The binder covers a two-part surface on UPF0145 protein llmg_1596 from Lactococcus lactis subsp. cremoris: a set of strands bearing aromatic, aliphatic and small polar side chains, and a neighboring helical region.

Target sequence: MDDMLIVTTNEVAGYRIVEVYGEVFGLTTRSRNLFSSAGQQMKTVVGGEINGYTKLQHDTRETSIGRMKEEAKAKGANAIVAMRFDSSTFQNIDSVAAYGTAVKIEKI

Starting minibinder, 91 residues: QNNLSMAELLQEGLKLMSKDERRALKKAEEEAQEIIEEVLEEAEEIDEEGESEEDEEETVEKLQAAVEQFDIVVAKLLTKYVQRIQRILNQ

All structures and binding effects here are model predictions, and experiments might show something different.

Binder helix 1 lies on the strands, helix 2 follows the target helix around Leu34, and helix 3 spans both regions, from target Val45 to Phe25. Each round mutates the template, the best design so far, which is initially the starting sequence.

Round 1, E29L/Q33I/Q64Y, gives a large predicted loss. The helix 2 mutations remove groups that hydrogen-bond to target Ser31 and Ser37, while tyrosine replaces a glutamine that only grazes target Lys55 and Leu56. The lost bonds may matter, but the variant cannot be placed reliably, so its contacts are unknown.

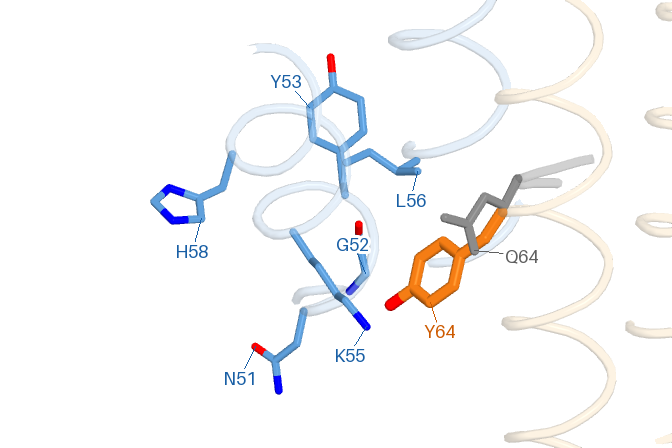
Q64Y near target Lys55, Leu56 and His58, with the old side chain gray, the new one orange and target residues blue. Here and below, any dashes link polar atoms that lie close in one sampled model; the description keeps to bonds found in a majority of the models.

In round 2, K15Y/L40A/D71E is predicted to be tolerated, with no net gain. Tyr15 loses the lysine's contact with target Phe90, while Ala40 still touches target Gln41. On helix 3, Glu71 trades the aspartate's salt bridge to target Arg67 for one to Arg30, suggesting that a longer acid can still find a partner here.

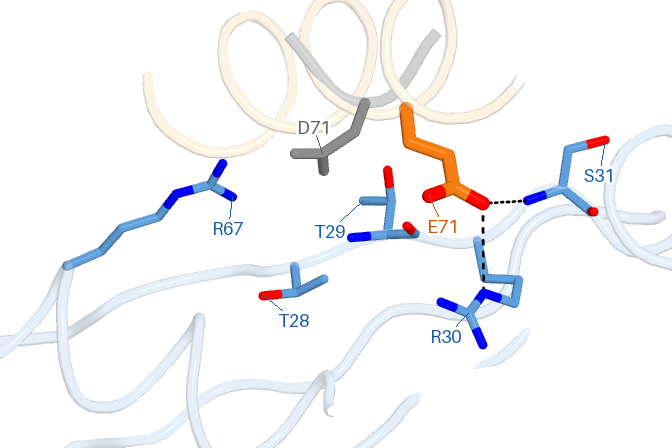
D71E with target Thr29, Arg30, Ser31 and Arg67.

With D71W/T79V/V82Y in round 3, predicted affinity falls sharply. Tryptophan removes the carboxylate that engages target Thr29 and Arg67, and the other mutations reshape the helix 3 surface over target Phe25. Lost charge pairing or excess bulk could be responsible, but the modelled pose is too uncertain to tell.

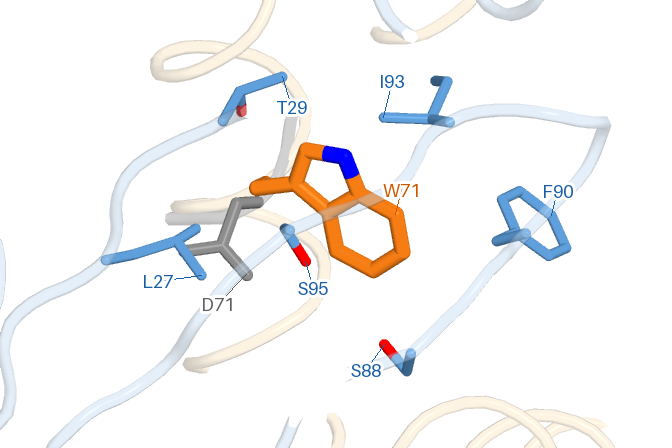
D71W, with the old binder laid onto the new pose, near target Leu27, Thr29, Phe90 and Ile93.

Round 4 makes L40F alone, and predicted affinity holds level. The helix 2 leucine touches target Gln41, and the ring extends to Thr44 and Val45 as well. Binder Thr59 loses its own contact with Val45, however, which may offset the extra reach.

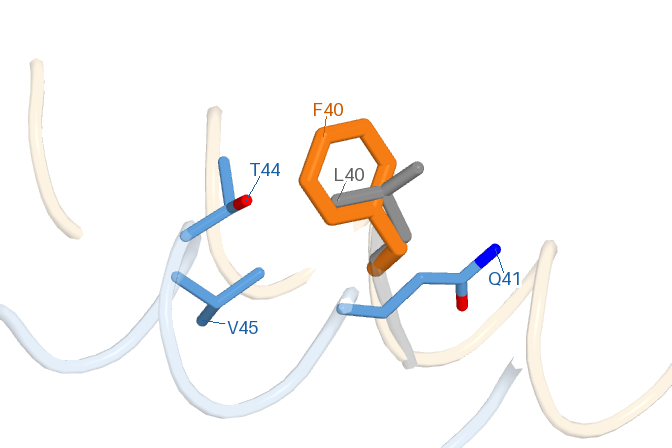
L40F beside target Gln41, Thr44 and Val45.

F70Q/T79Y/V82I, in round 5, is predicted to be severely damaging. In the template, Phe70 of helix 3 sits among target Arg30, Ser31, Leu34 and Ile93, where strands and helix meet. Glutamine plausibly fills that space poorly, but the residues over target Phe25 change too, and no dependable pose emerges.

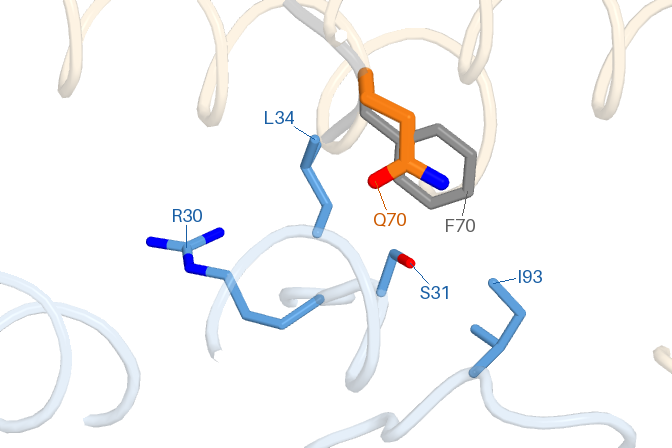
F70Q among target Arg30, Ser31, Leu34 and Ile93.

Round 6, Q33M, is predicted to be neutral. Methionine gives up the glutamine's hydrogen bond to target Ser37 but lies against both Ser37 and Leu34, so packing by a long side chain seems able to replace that bond.

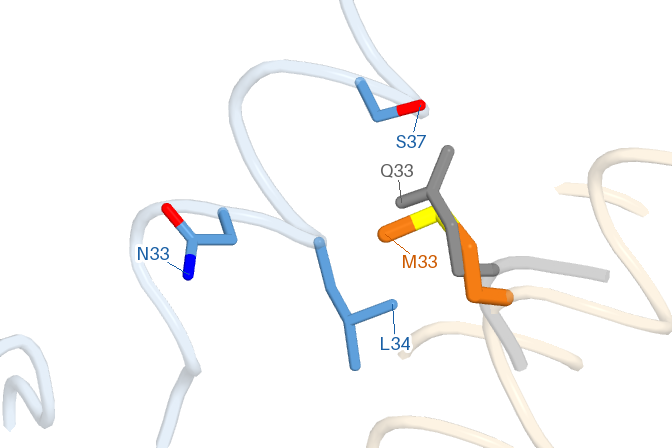
Q33M alongside target Asn33, Leu34 and Ser37.

The round 7 variant, E29Q/E56I/V60T, is predicted to bind far worse. Gln29 retains the glutamate's contacts with target Ser31 and Leu34, Ile56 firms up a marginal contact with target Val46, and Thr60 keeps target Met42 while adding Lys55. These contacts do not explain the drop, although helix 1 also loses some packing on the strands.

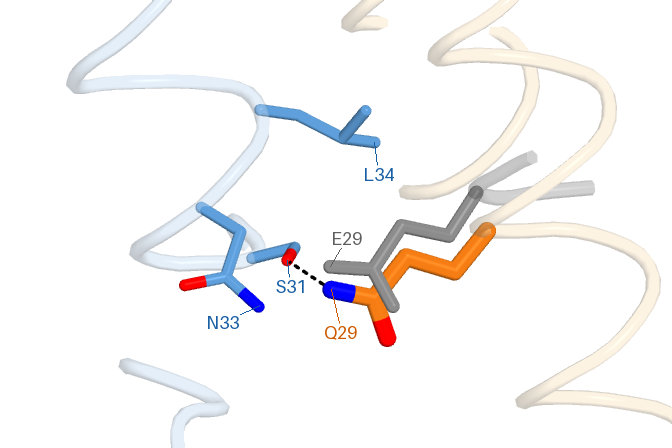
E29Q near target Ser31, Asn33 and Leu34.

Round 8 takes Q64Y by itself and leaves predicted binding about the same. Unlike the glutamine, tyrosine rests against target Met42, Lys55, Leu56 and Asp59 and hydrogen-bonds to the backbone there, yet gains nothing overall. This suggests that the round 1 loss involves E29L, Q33I or the combination of mutations.

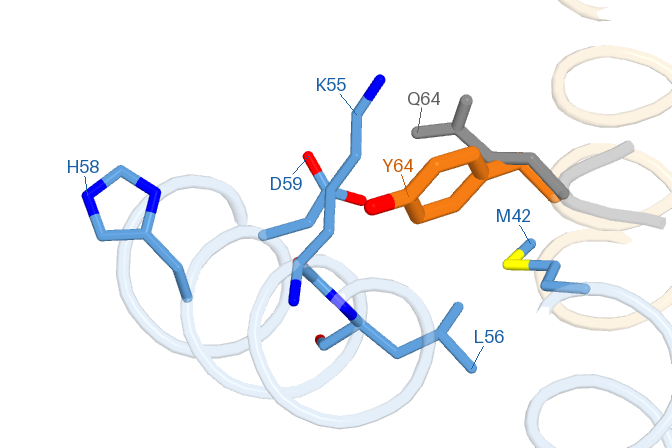
Q64Y with target Met42, Lys55, Leu56 and Asp59.

In round 9, K15Y/V67D/Q83Y is predicted to destabilize the complex greatly. Binder Val67 lies at the edge of a nonpolar patch formed by target Leu34, Phe35, Ala38 and Leu56, where stripping water from an aspartate should be costly. That remains an inference, since the pose is unreliable and the tyrosines also replace residues touching target Phe90 and Phe25.

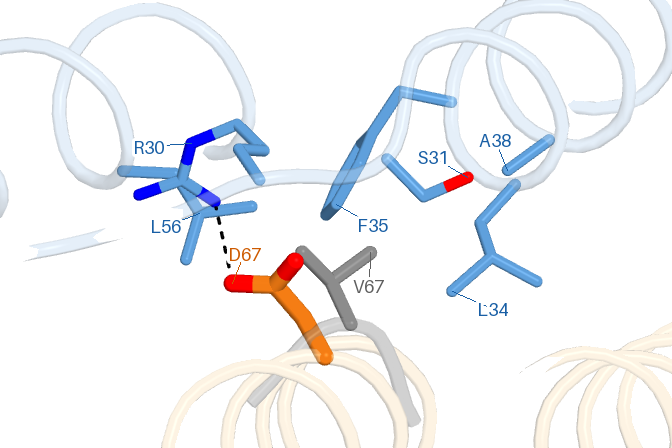
V67D near target Leu34, Phe35, Ala38 and Leu56.

Predicted affinity hardly moves with A7Q/L14Q/V74N in round 10. Gln7 stays on target Asp86 and adds a hydrogen bond to the Ser87 backbone, while Gln14 keeps target Phe90 but loses Ile93. Asn74 hydrogen-bonds to target Thr29, which the valine merely touches, as binder Asp71 loses its bond to that side chain. The exchanges may simply cancel.

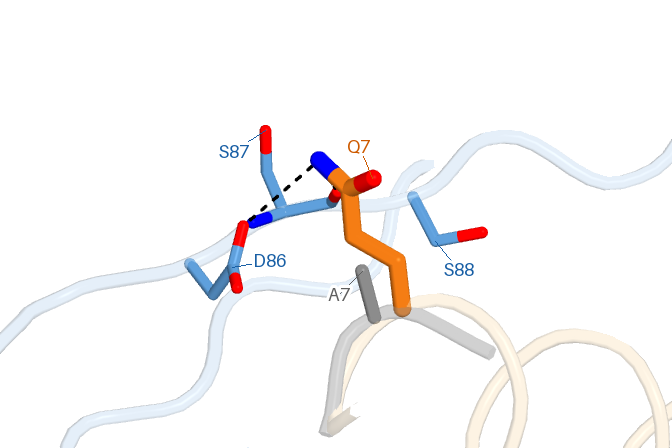
A7Q beside target Asp86, Ser87 and Ser88.

Round 11, Q64D, brings a predicted loss. Like the glutamine, aspartate makes little contact, only brushing target Leu56 and His58. Repulsion from nearby target Asp59 is possible, and binder Glu29 and Gln33 also lose their packing against target Leu34.

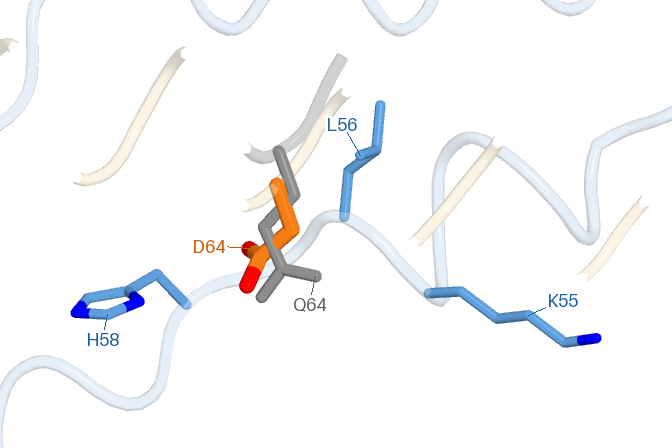
Q64D near target Lys55, Leu56 and His58.

Q33T/L40T/Q64I is predicted to bind worse in round 12. Thr40 adds a hydrogen bond to target Gln41 and Ile64 reaches target Met42 and Asp59, but Thr33 loses target Ser37 and scarcely meets Leu34. A short, branched residue may suit position 33 poorly, which would fit rounds 1 and 6, though no variant tests one alone. The template is still the starting design.

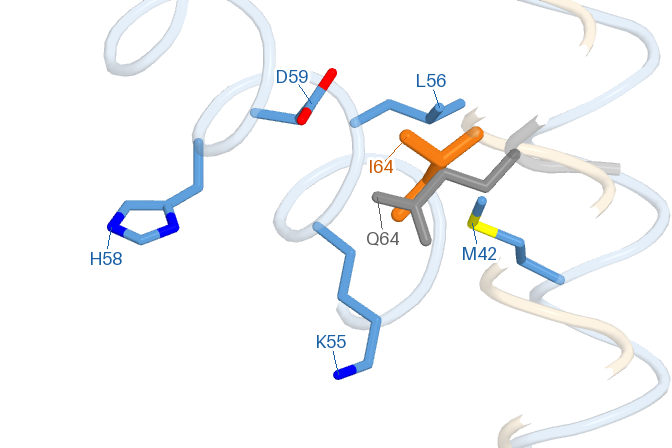
Q64I with target Met42, Lys55, Leu56 and Asp59.

Round 13 makes L14M, a predicted gain, and this variant becomes the template. Methionine touches the same target residues as leucine, Phe90 and Ile93, so the partners alone do not explain it. Its flexible, unbranched chain may fit them more comfortably, and nearby binder Gln11 picks up a hydrogen bond to the backbone of target Thr89.

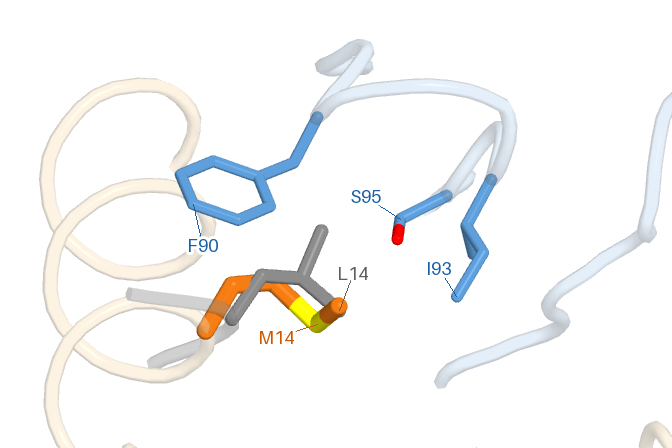
L14M beside target Phe90, Ile93 and Ser95.

With L40F/E56I/V67M in round 14, predicted affinity rises slightly, and all three mutations are carried forward. Phe40 adds target Thr44 to its Gln41 contact, and Ile56 settles against target Val46. Position 67 switches from target Arg30 to Leu34, Phe35 and Ala38, a nonpolar setting that should suit methionine. L40F alone is neutral on the earlier template, but the credit here cannot be divided.

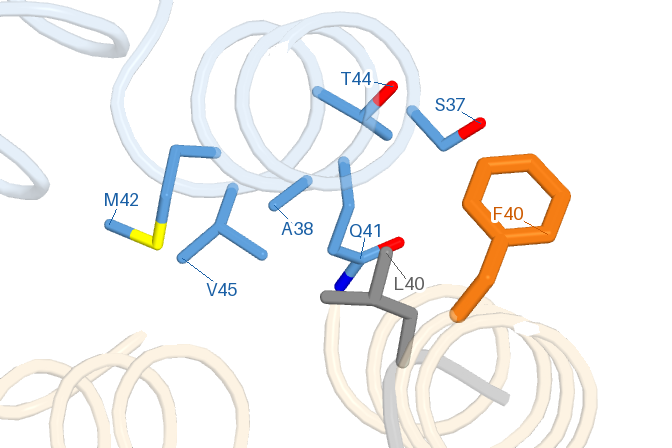
L40F with target Ala38, Gln41, Thr44 and Val45.

Round 15, F70W, is predicted to be damaging and is not kept. Tryptophan retains the phenylalanine's contacts with target Ser31, Leu34 and Ile93 and adds Thr29 and Arg30. Meanwhile binder Leu10 loses target Ser87 and Ser95, and binder Ile36 loses Leu34, so the larger ring may push the other helices out of place.

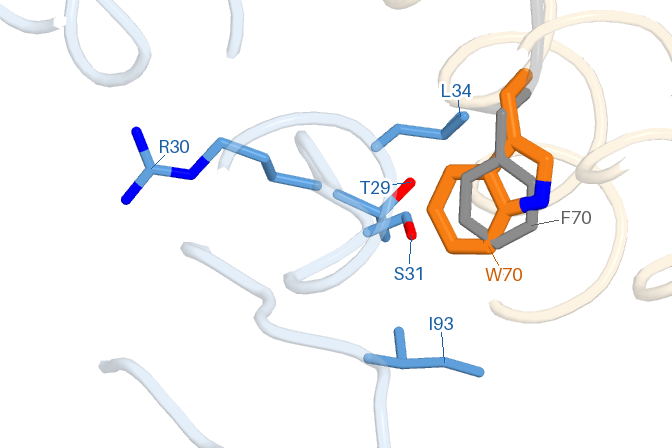
F70W among target Thr29, Arg30, Ser31, Leu34 and Ile93.

In round 16, Q1H/L10M/Q83R is predicted to stabilize the complex and gives the new template. Met10 keeps the leucine's contacts with target Leu27, Ser87, Ser88 and Ser95 and also reaches Ala97. Arg83 stays against target Phe25 while forming a salt bridge to target Glu71, which glutamine cannot do. Either could contribute, whereas position 1 makes no lasting contact before or after.

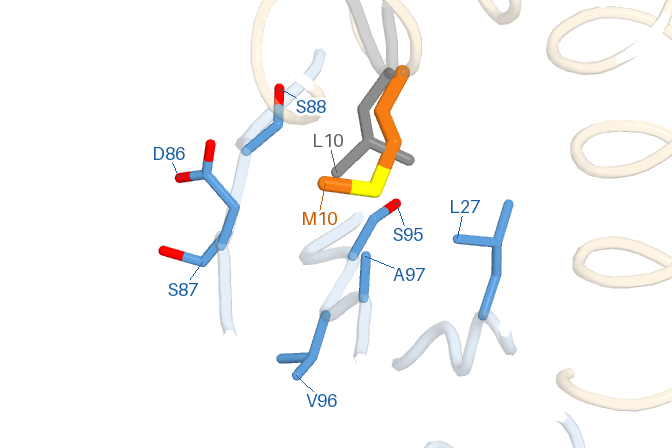
L10M over target Leu27, Ser87, Ser88, Ser95 and Ala97.

Round 17, A32W/I56V/L63W, yields a predicted loss, so the template stands. Trp32 and Val56 keep their predecessors' partners, target Leu34 and Val46. Trp63 adds target Phe35 and Tyr53 to the leucine's Ala38, Met42 and Leu56, but binder Gln33 loses its bond to target Ser37 and binder Val60 leaves target Lys55. The bulky rings may disturb the fit around them.

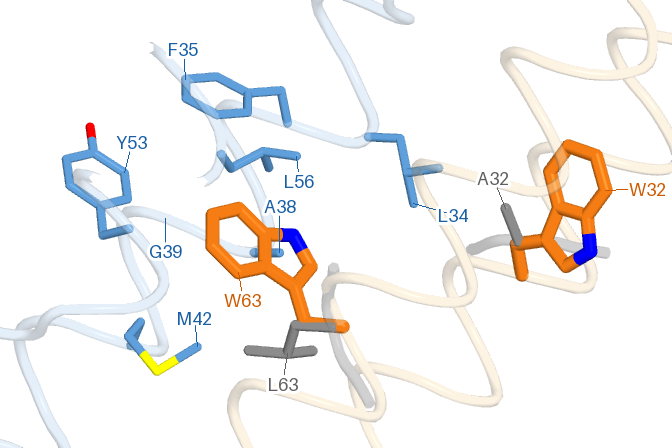
L63W and A32W near target Leu34, Phe35, Ala38, Met42, Tyr53 and Leu56.

The best design overall is the round 16 template, Q1H/L10M/L14M/L40F/E56I/V67M/Q83R, which is predicted to bind far better than the start and has a confidently modelled interface.

Its sequence: HNNLSMAELMQEGMKLMSKDERRALKKAEEEAQEIIEEVFEEAEEIDEEGESEEDIEETVEKLQAAMEQFDIVVAKLLTKYVRRIQRILNQ

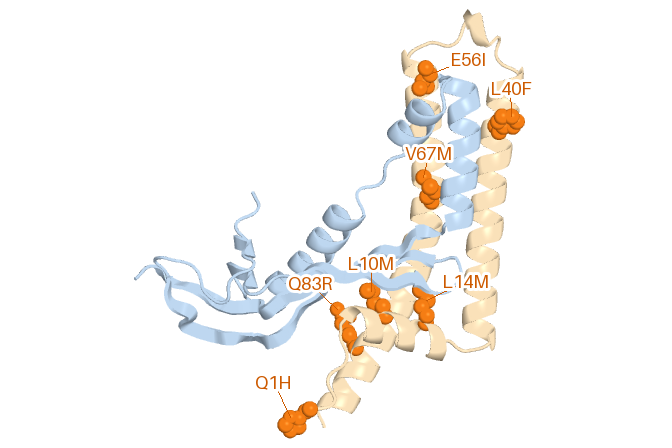
The whole final complex, with the target pale blue, the binder pale orange and side chains that differ from the start as orange spheres.

On the target's strands, the predictions favor flexible nonpolar side chains from helix 1. Binder Met6 covers target Phe25 and Tyr99, Met10 spans target Leu27 and Ala97, and Met14 meets target Phe90 and Ile93. Only Met14 has a predicted gain shown in isolation. Against the target's helical patch of Leu34, Phe35, Ala38, Met42 and Leu56, they favor medium-sized hydrophobic residues such as binder Ile36, Leu63 and Met67, with phenylalanine at position 70 where the two surfaces join.

Around this core, the favored design pairs binder Glu29 with target Ser31, an acid at binder position 71 with target Thr29 and a nearby arginine, and binder Arg83 with target Glu71. Binder position 33 accepts glutamine or methionine, and position 40 accepts small or aromatic residues. The predictions argue against tryptophan at 70 and aspartate at 64. Less certainly, because these come in combinations, they disfavor aspartate at 67, glutamine at 70, short branched residues at 33, tryptophans at 32 and 63, and removal of the acid at 29 or 71.